# Shaping a minibinder against an acylphosphatase

A tryptophan, with its broad ring and hydrogen-bonding nitrogen, stands out on one strand of this target, an acylphosphatase from Verrucomicrobiota. Every structure and binding effect here comes from a prediction model, with no laboratory test behind it.

Target sequence: MKAVQVFYEGRVQGVGFRYSVRQIAKGFNVTGWVRNLADGRVELQVSGEAEEVSAFLEGIRQSDLGSLIKKESENALATPPDSRCATGGGFGRDQSARQQ

Starting binder: QIFESNLDENDPNAVRFPSSKEKQVRLRQKPIEVDGKKAYKLHVFYIENGKTVAIWDVIFSKKIPSKELFELRMKGRHLSPEELKALLEKLKNQ

The two are predicted to dock like this:
Amino acid sequence: MKAVQVFYEGRVQGVGFRYSVRQIAKGFNVTGWVRNLADGRVELQVSGEAEEVSAFLEGIRQSDLGSLIKKESENALATPPDSRCATGGGFGRDQSARQQ
Amino acid sequence: QIFESNLDENDPNAVRFPSSKEKQVRLRQKPIEVDGKKAYKLHVFYIENGKTVAIWDVIFSKKIPSKELFELRMKGRHLSPEELKALLEKLKNQ
């Protein structure tokens, strides 16, 4: 499992960036959230298997959003083993989306 | 560097994923060997409303580049499972 926080700078607010990120996430086995910050940046936090997280972040860069991003800053997150329960459910796979 | 998530559950500026109401296409490509030759198995998961509604495999002779996998994931959400199956079968013969 890998969890990262990413900050995006550029033309990233008021352009449907957050909803485009949600649409892209549909193609990957990842969980997380994306939000606008008061300083004009977008913050993404995402977790999943390392290959899925890396593929997801590359998918964002290769999408139409890529031309809107002027700077991307990535930080590692501390993740409890397979749980986000302390925060009331911001992350986490709470059902059968995970087979086998 | 380690950061904790403090996202408010009701934050109106936040968009969460996955959503149980959305269609998802997940594609996992793994190298395999078929009769001594290198091949690539594409596991396909078609998900609606948090439920897996179709699962199947397609075998390719060539690795699908990450950009094309991304495009297939995005395109596949606008196809039925049967249409997506037909598309992938056509692609594996190229």

Each step edits the binder and is compared with the baseline, the best design so far.

## Step 1

The starting binder has no reliable pose, so its loop residue E22 has no known partner. Does E22G make it less effective?

No; predicted binding is about equal. Removing the charged side chain leaves the pose unresolved, and the baseline stays.

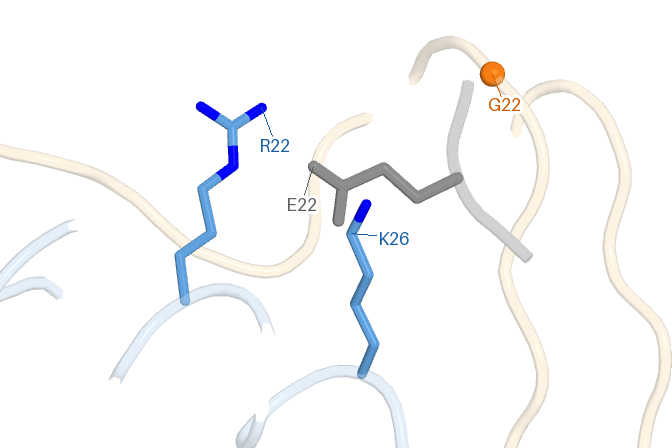
E22G near target R22 and K26, with the old side chain gray, the new orange and target residues blue. Dashes in these pictures mark polar contacts in a single prediction; the text follows the consensus of the predictions, so the two can differ.

## Step 2

Would E22T, at the same unplaced loop position, make the binder better?

Probably not; the prediction looks unchanged. A small polar side chain settles the pose no better than glycine, and is dropped.

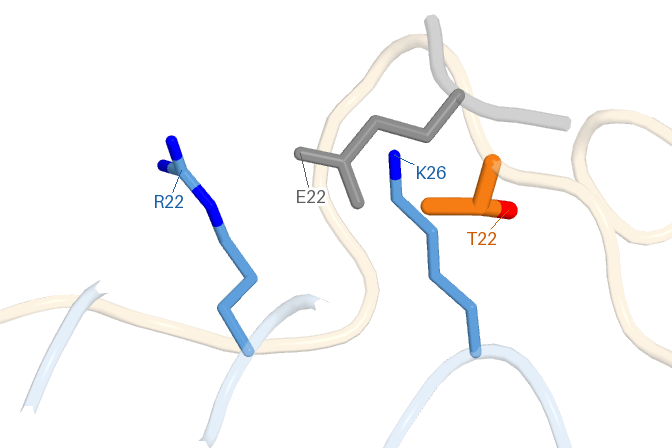
E22T near target R22 and K26.

## Step 3

Binder F17 and V25 lie in the first and second strands, with no trustworthy contacts yet. F17Y with V25P: keep or toss?

Toss; predicted binding worsens, still without a reliable pose. Proline lacks the backbone NH that strands pair through, which may hurt, but the tyrosine could also be responsible.

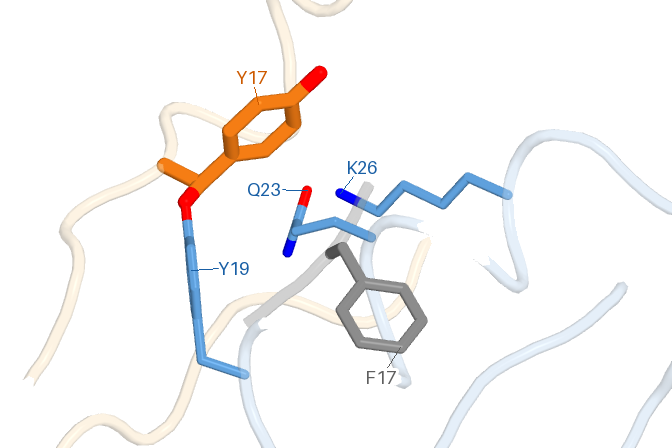
F17Y with target Y19, Q23 and K26.

## Step 4

Binder I2 sits in the opening loop, also without known partners. Does I2N render the binder less effective?

No, it is predicted to be far more effective, and becomes the baseline. A credible pose appears, yet the asparagine only grazes target Q45. So faint a contact does not explain the gain.

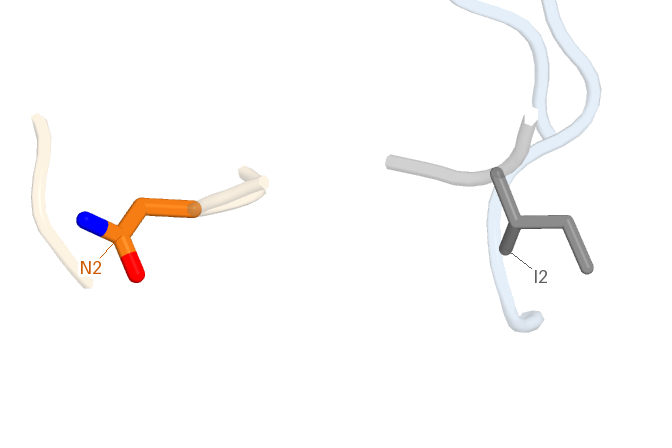
I2N, with no target residue close enough to draw.

## Step 5

Binder S19, in a loop, has no steady partner. Its helix residue K67 rests against target Q62 and hydrogen-bonds to that residue's backbone. Would S19K with K67Y improve things?

Probably, yes: predicted binding improves, and both carry forward. The longer lysine reaches target T31, while the tyrosine lies against Q62 without the hydrogen bond. Binder F17 gains a backbone hydrogen bond to T31, and binder S20 engages target K26. A better-seated loop may be the reason, though neither edit is isolated.

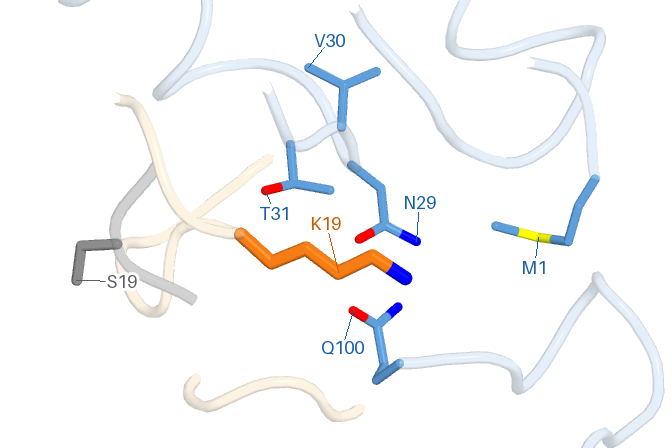
S19K with target N29, V30 and T31.

## Step 6

On the binder's helix, F70 nestles among target I24, F28, G59, Q62 and S63. Binder R73 leans on F28 and forms a salt bridge with target E52. F70Q with R73Q: keep or toss?

Toss; predicted binding falls sharply and the pose becomes unreliable. Glutamine offers neither a ring for the partly hydrophobic patch nor a charge for E52. Either loss, or both, could be the cause.

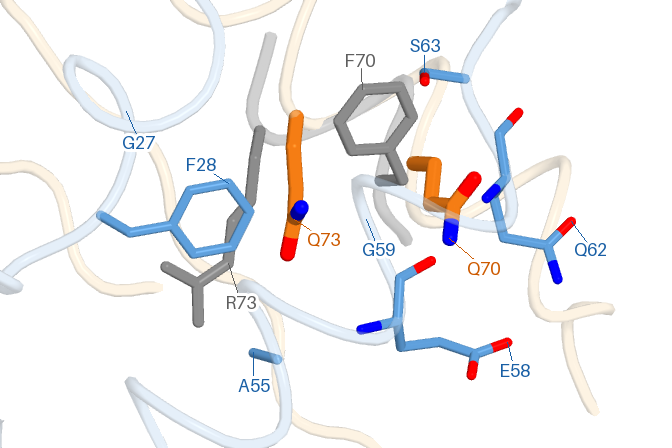
F70Q and R73Q with target F28, G59, Q62 and S63.

## Step 7

Binder L7, in the opening loop, touches target W33 and R35. Binder R26, on the second strand, touches target N29 and E52. Do L7P and R26K weaken the binder?

No, predicted binding improves, and both join the baseline. Proline rests on W33, and lysine stays against E52 while forming a salt bridge with target E49. The new charge pair or a stiffer loop may outweigh the loss of binder E22's contacts and S20's hydrogen bond with target K26.

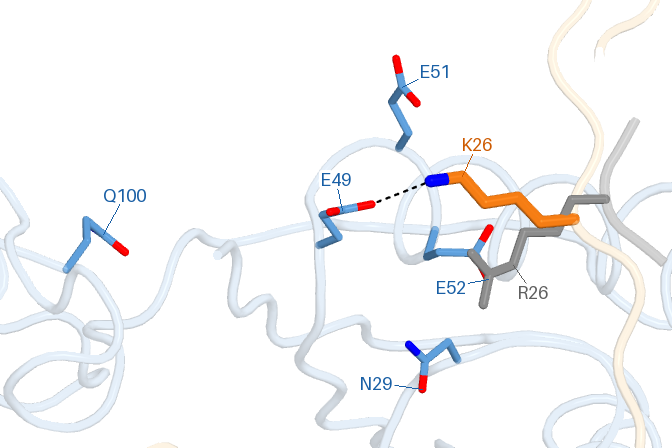
R26K with target N29, E49, E51 and E52.

## Step 8

The binder's small loop residue S20 rests against target K26. Would S20Y make the binder better?

Probably not; the prediction looks far worse, with no dependable pose. The ring may be too bulky for this spot, and the edit is dropped.

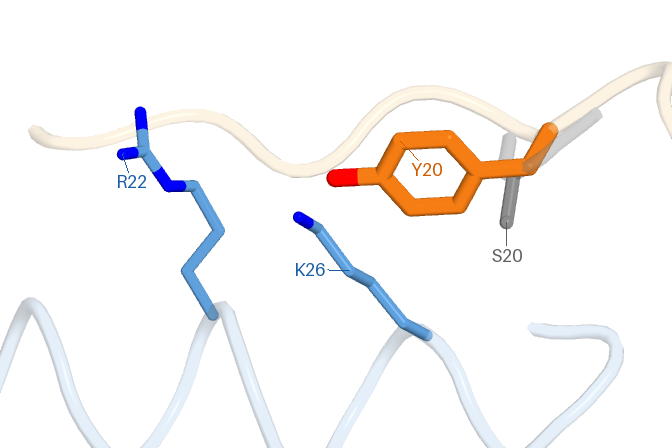
S20Y near target R22 and K26.

## Step 9

Binder S66, in the helix, touches target E58 and Q62. S66P: keep or toss?

Either; predicted binding is essentially unaffected, so the baseline stays. Proline touches the same residues, suggesting that the hydroxyl is dispensable. Elsewhere, binder N6 gains a hydrogen bond to target W33, while binder F3 leaves target Q45.

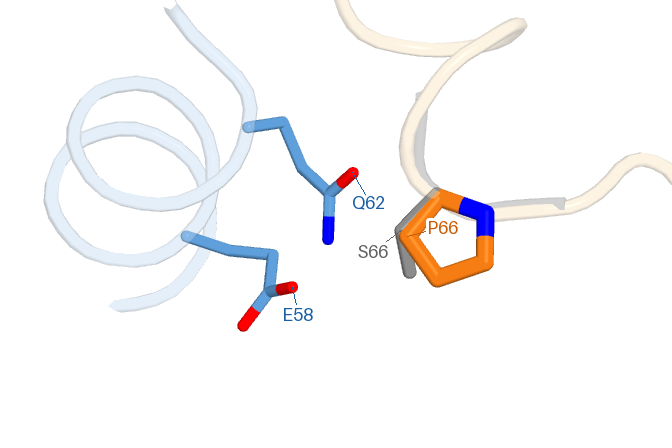
S66P with target E58 and Q62.

## Step 10

Binder E4, in the opening loop, only brushes target W33 and Q45, while S20 rests on target K26. Do E4G and S20Y together make the binder less effective?

Yes, much less, by prediction, and the pair is dropped. The pose shifts, glycine skims target Q5, R35, E43 and Q45, and tyrosine finds no steady partner. Given step 8, S20Y is the likelier cause.

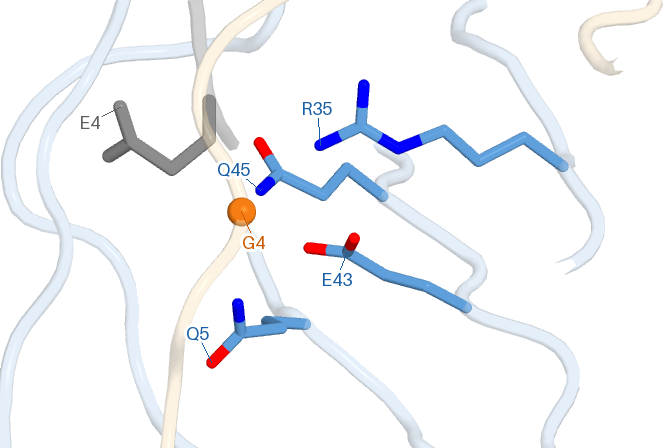
E4G with target Q5, R35, E43 and Q45.

## Step 11

Binder E4 still barely reaches the target. In the binder's helix, E68 has no steady partner and R77 touches target K26. Would E4G, E68L and R77M make a better binder?

Probably, yes: predicted binding improves, and all three carry forward. In a shifted pose, the glycine's backbone hydrogen-bonds to target E43 and Q45. Binder S5 bonds to target R35, and binder N6 to target W33 and D82. Methionine covers target K26 and G27, while leucine makes no steady contact.

Glycine may let the loop lie closer, and methionine removes a positive charge beside a lysine, but the credit cannot be divided.

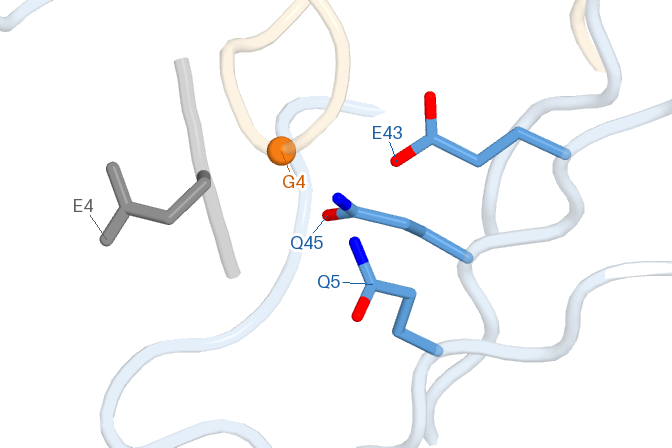
E4G with target Q5, E43 and Q45.

## Step 12

Binder S20 now both touches target K26 and hydrogen-bonds to its backbone. S20Y on this baseline: keep or toss?

Toss; predicted binding worsens. Tyrosine holds no steady contact, and binder E22 and Q24 lose contacts with K26. Binder K21 picks up target K26, F28 and V30, apparently too little compensation for a disturbed loop.

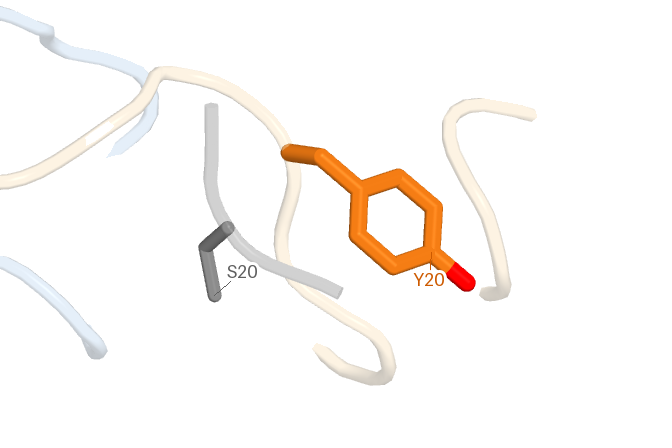
S20Y, with no target residue close enough to draw.

## Step 13

Binder W56, on the fourth strand, and H78, in the helix, have no steady target partners, whereas S20 holds target K26. Do S20Y, W56M and H78Y render the binder less effective?

Yes, far less in the model, so all are dropped. None of the new side chains engages the target steadily. The fall exceeds that of S20Y alone, perhaps because the other edits disturb the binder's own fold.

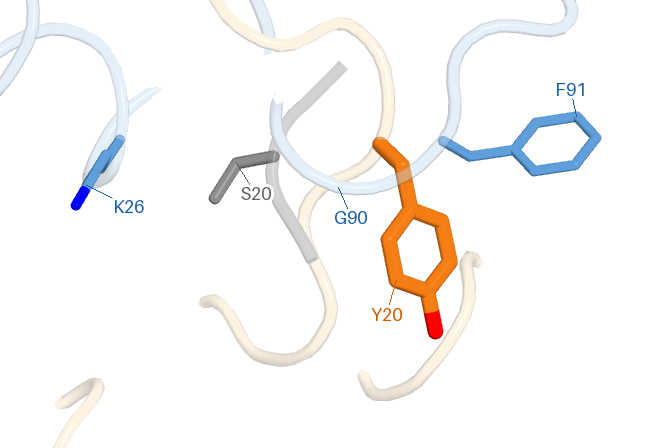
S20Y with target K26, G90 and F91.

## Step 14

Binder N6, in the opening loop, hydrogen-bonds to target W33 and the backbone of D82, and S20 to the backbone of target K26. Would N6P with S20Y help?

Probably not; the prediction looks worse, and the baseline stays. Proline merely grazes W33, tyrosine has no steady partner, and binder G4 and S5 lose backbone bonds to target E43 and R35. Since S20Y alone does comparable harm, N6P may add little.

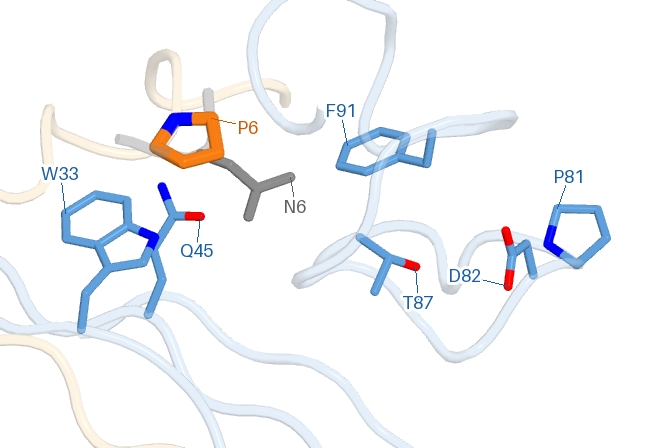
N6P with target W33, P81 and D82.

## Step 15

Binder E22 now rests against target K26. E22G: keep or toss?

Either; predicted binding barely moves, and the baseline stays. Glycine makes no steady contact, and binder S20 also lets go of K26. This suggests that S20Y hurts through bulk or loop shape more than through that lost contact.

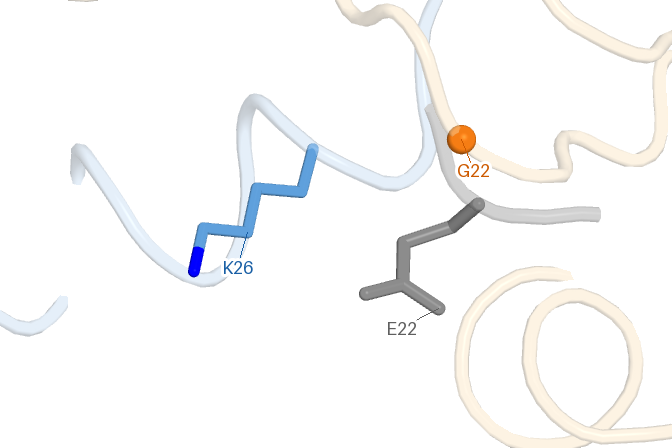
E22G beside target K26.

## Step 16

Binder K19 lightly touches target N29 and T31. Binder R28, on the second strand, forms a salt bridge with target E51. Do K19T and R28N weaken the binder?

Yes, predicted binding drops steeply, and both are discarded. Threonine has no steady partner, and the short, neutral asparagine hardly reaches E51. The broken salt bridge is a plausible cause, although K19T may contribute.

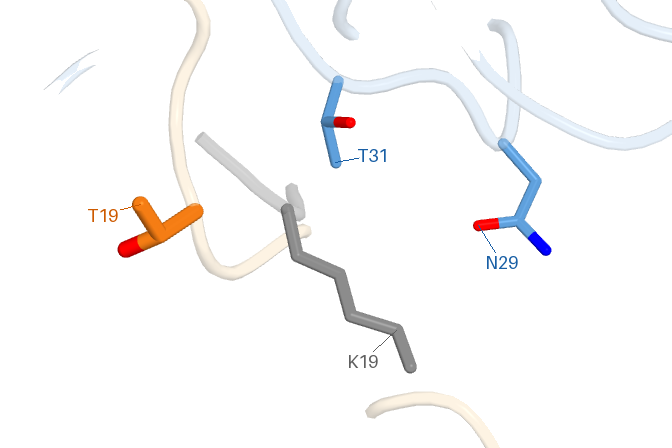
K19T with target N29 and T31.

## Step 17

Binder N6 bonds to target W33 and D82, and binder E22 touches target K26. Would N6P with E22G make the binder better?

Probably not; the prediction looks unchanged, so the baseline stays. Proline only brushes W33, glycine loses K26, and binder G4 and S5 give up backbone bonds. Binder F17 gains contacts with target R22 and T31, which may compensate.

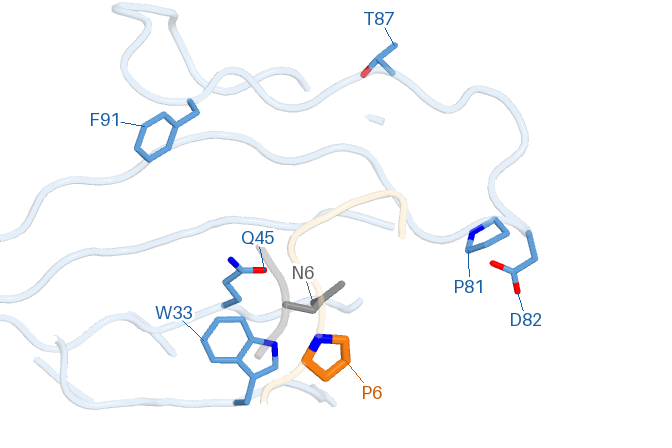
N6P with target W33, P81 and D82.

## Step 18

Binder P18, in a loop, skims target V30, T31 and S83. Binder K26 pairs with target E49, and binder M77 covers target K26 and G27. P18I, K26R and M77R: keep or toss?

Toss; predicted binding is far worse. Isoleucine settles against T31 and S83, but binder R26 touches target E52 without the E49 bridge, and binder R77 keeps only target K26. Lost charge pairing, repulsion or a looser loop could each contribute.

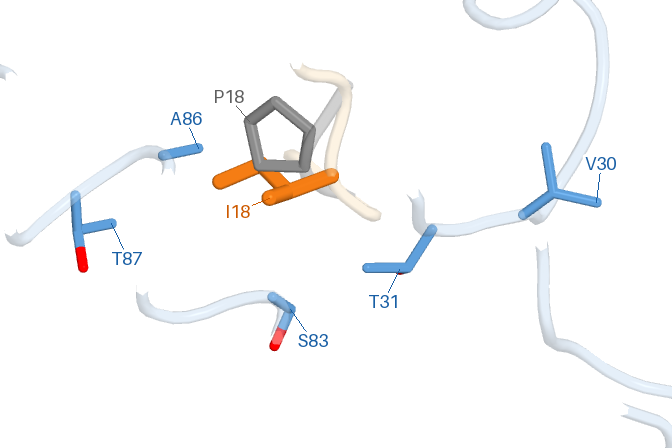
P18I with target V30, T31 and S83.

## What the target wants

The best design comes from step 11 and carries I2N, E4G, L7P, S19K, R26K, K67Y, E68L and R77M. It has a confidently modelled interface and far better predicted binding than the start.

Final binder: QNFGSNPDENDPNAVRFPKSKEKQVKLRQKPIEVDGKKAYKLHVFYIENGKTVAIWDVIFSKKIPSYLLFELRMKGMHLSPEELKALLEKLKNQ

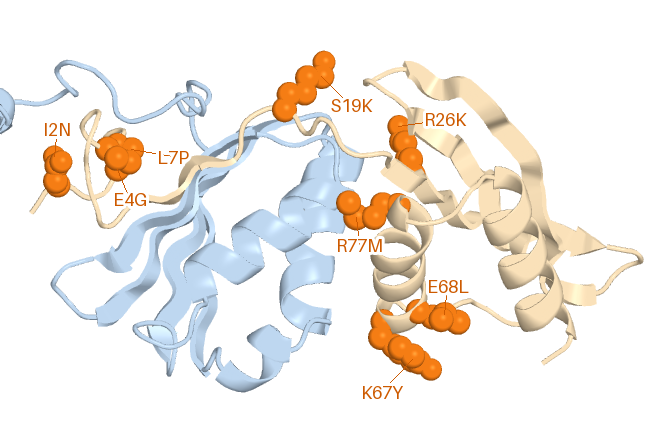
The final complex, with the target pale blue, the binder pale orange and changed side chains as orange spheres.

The predictions favor a binder strand running along target G32 to V34, with backbone hydrogen bonds from binder V15 and F17. The F17 ring sits among target A25, V30, W33, L44, V46 and F56, though no edit tests it alone. Nearby, the best design places glycine at binder position 4 and proline at 7, against target W33.

They also favor hydrophobic helix residues, binder F70, M74 and M77, over the target's I24 to F28 stretch. Positive side chains at binder positions 26, 28 and 73 meet target E49, E51 and E52, respectively. Much of this evidence comes from combined edits.

Binder positions 6, 22 and 66 appear tolerant. The predictions argue for keeping position 20 small, since every variant with tyrosine there fares worse, and against combinations that strip away the F70 ring or those salt bridges.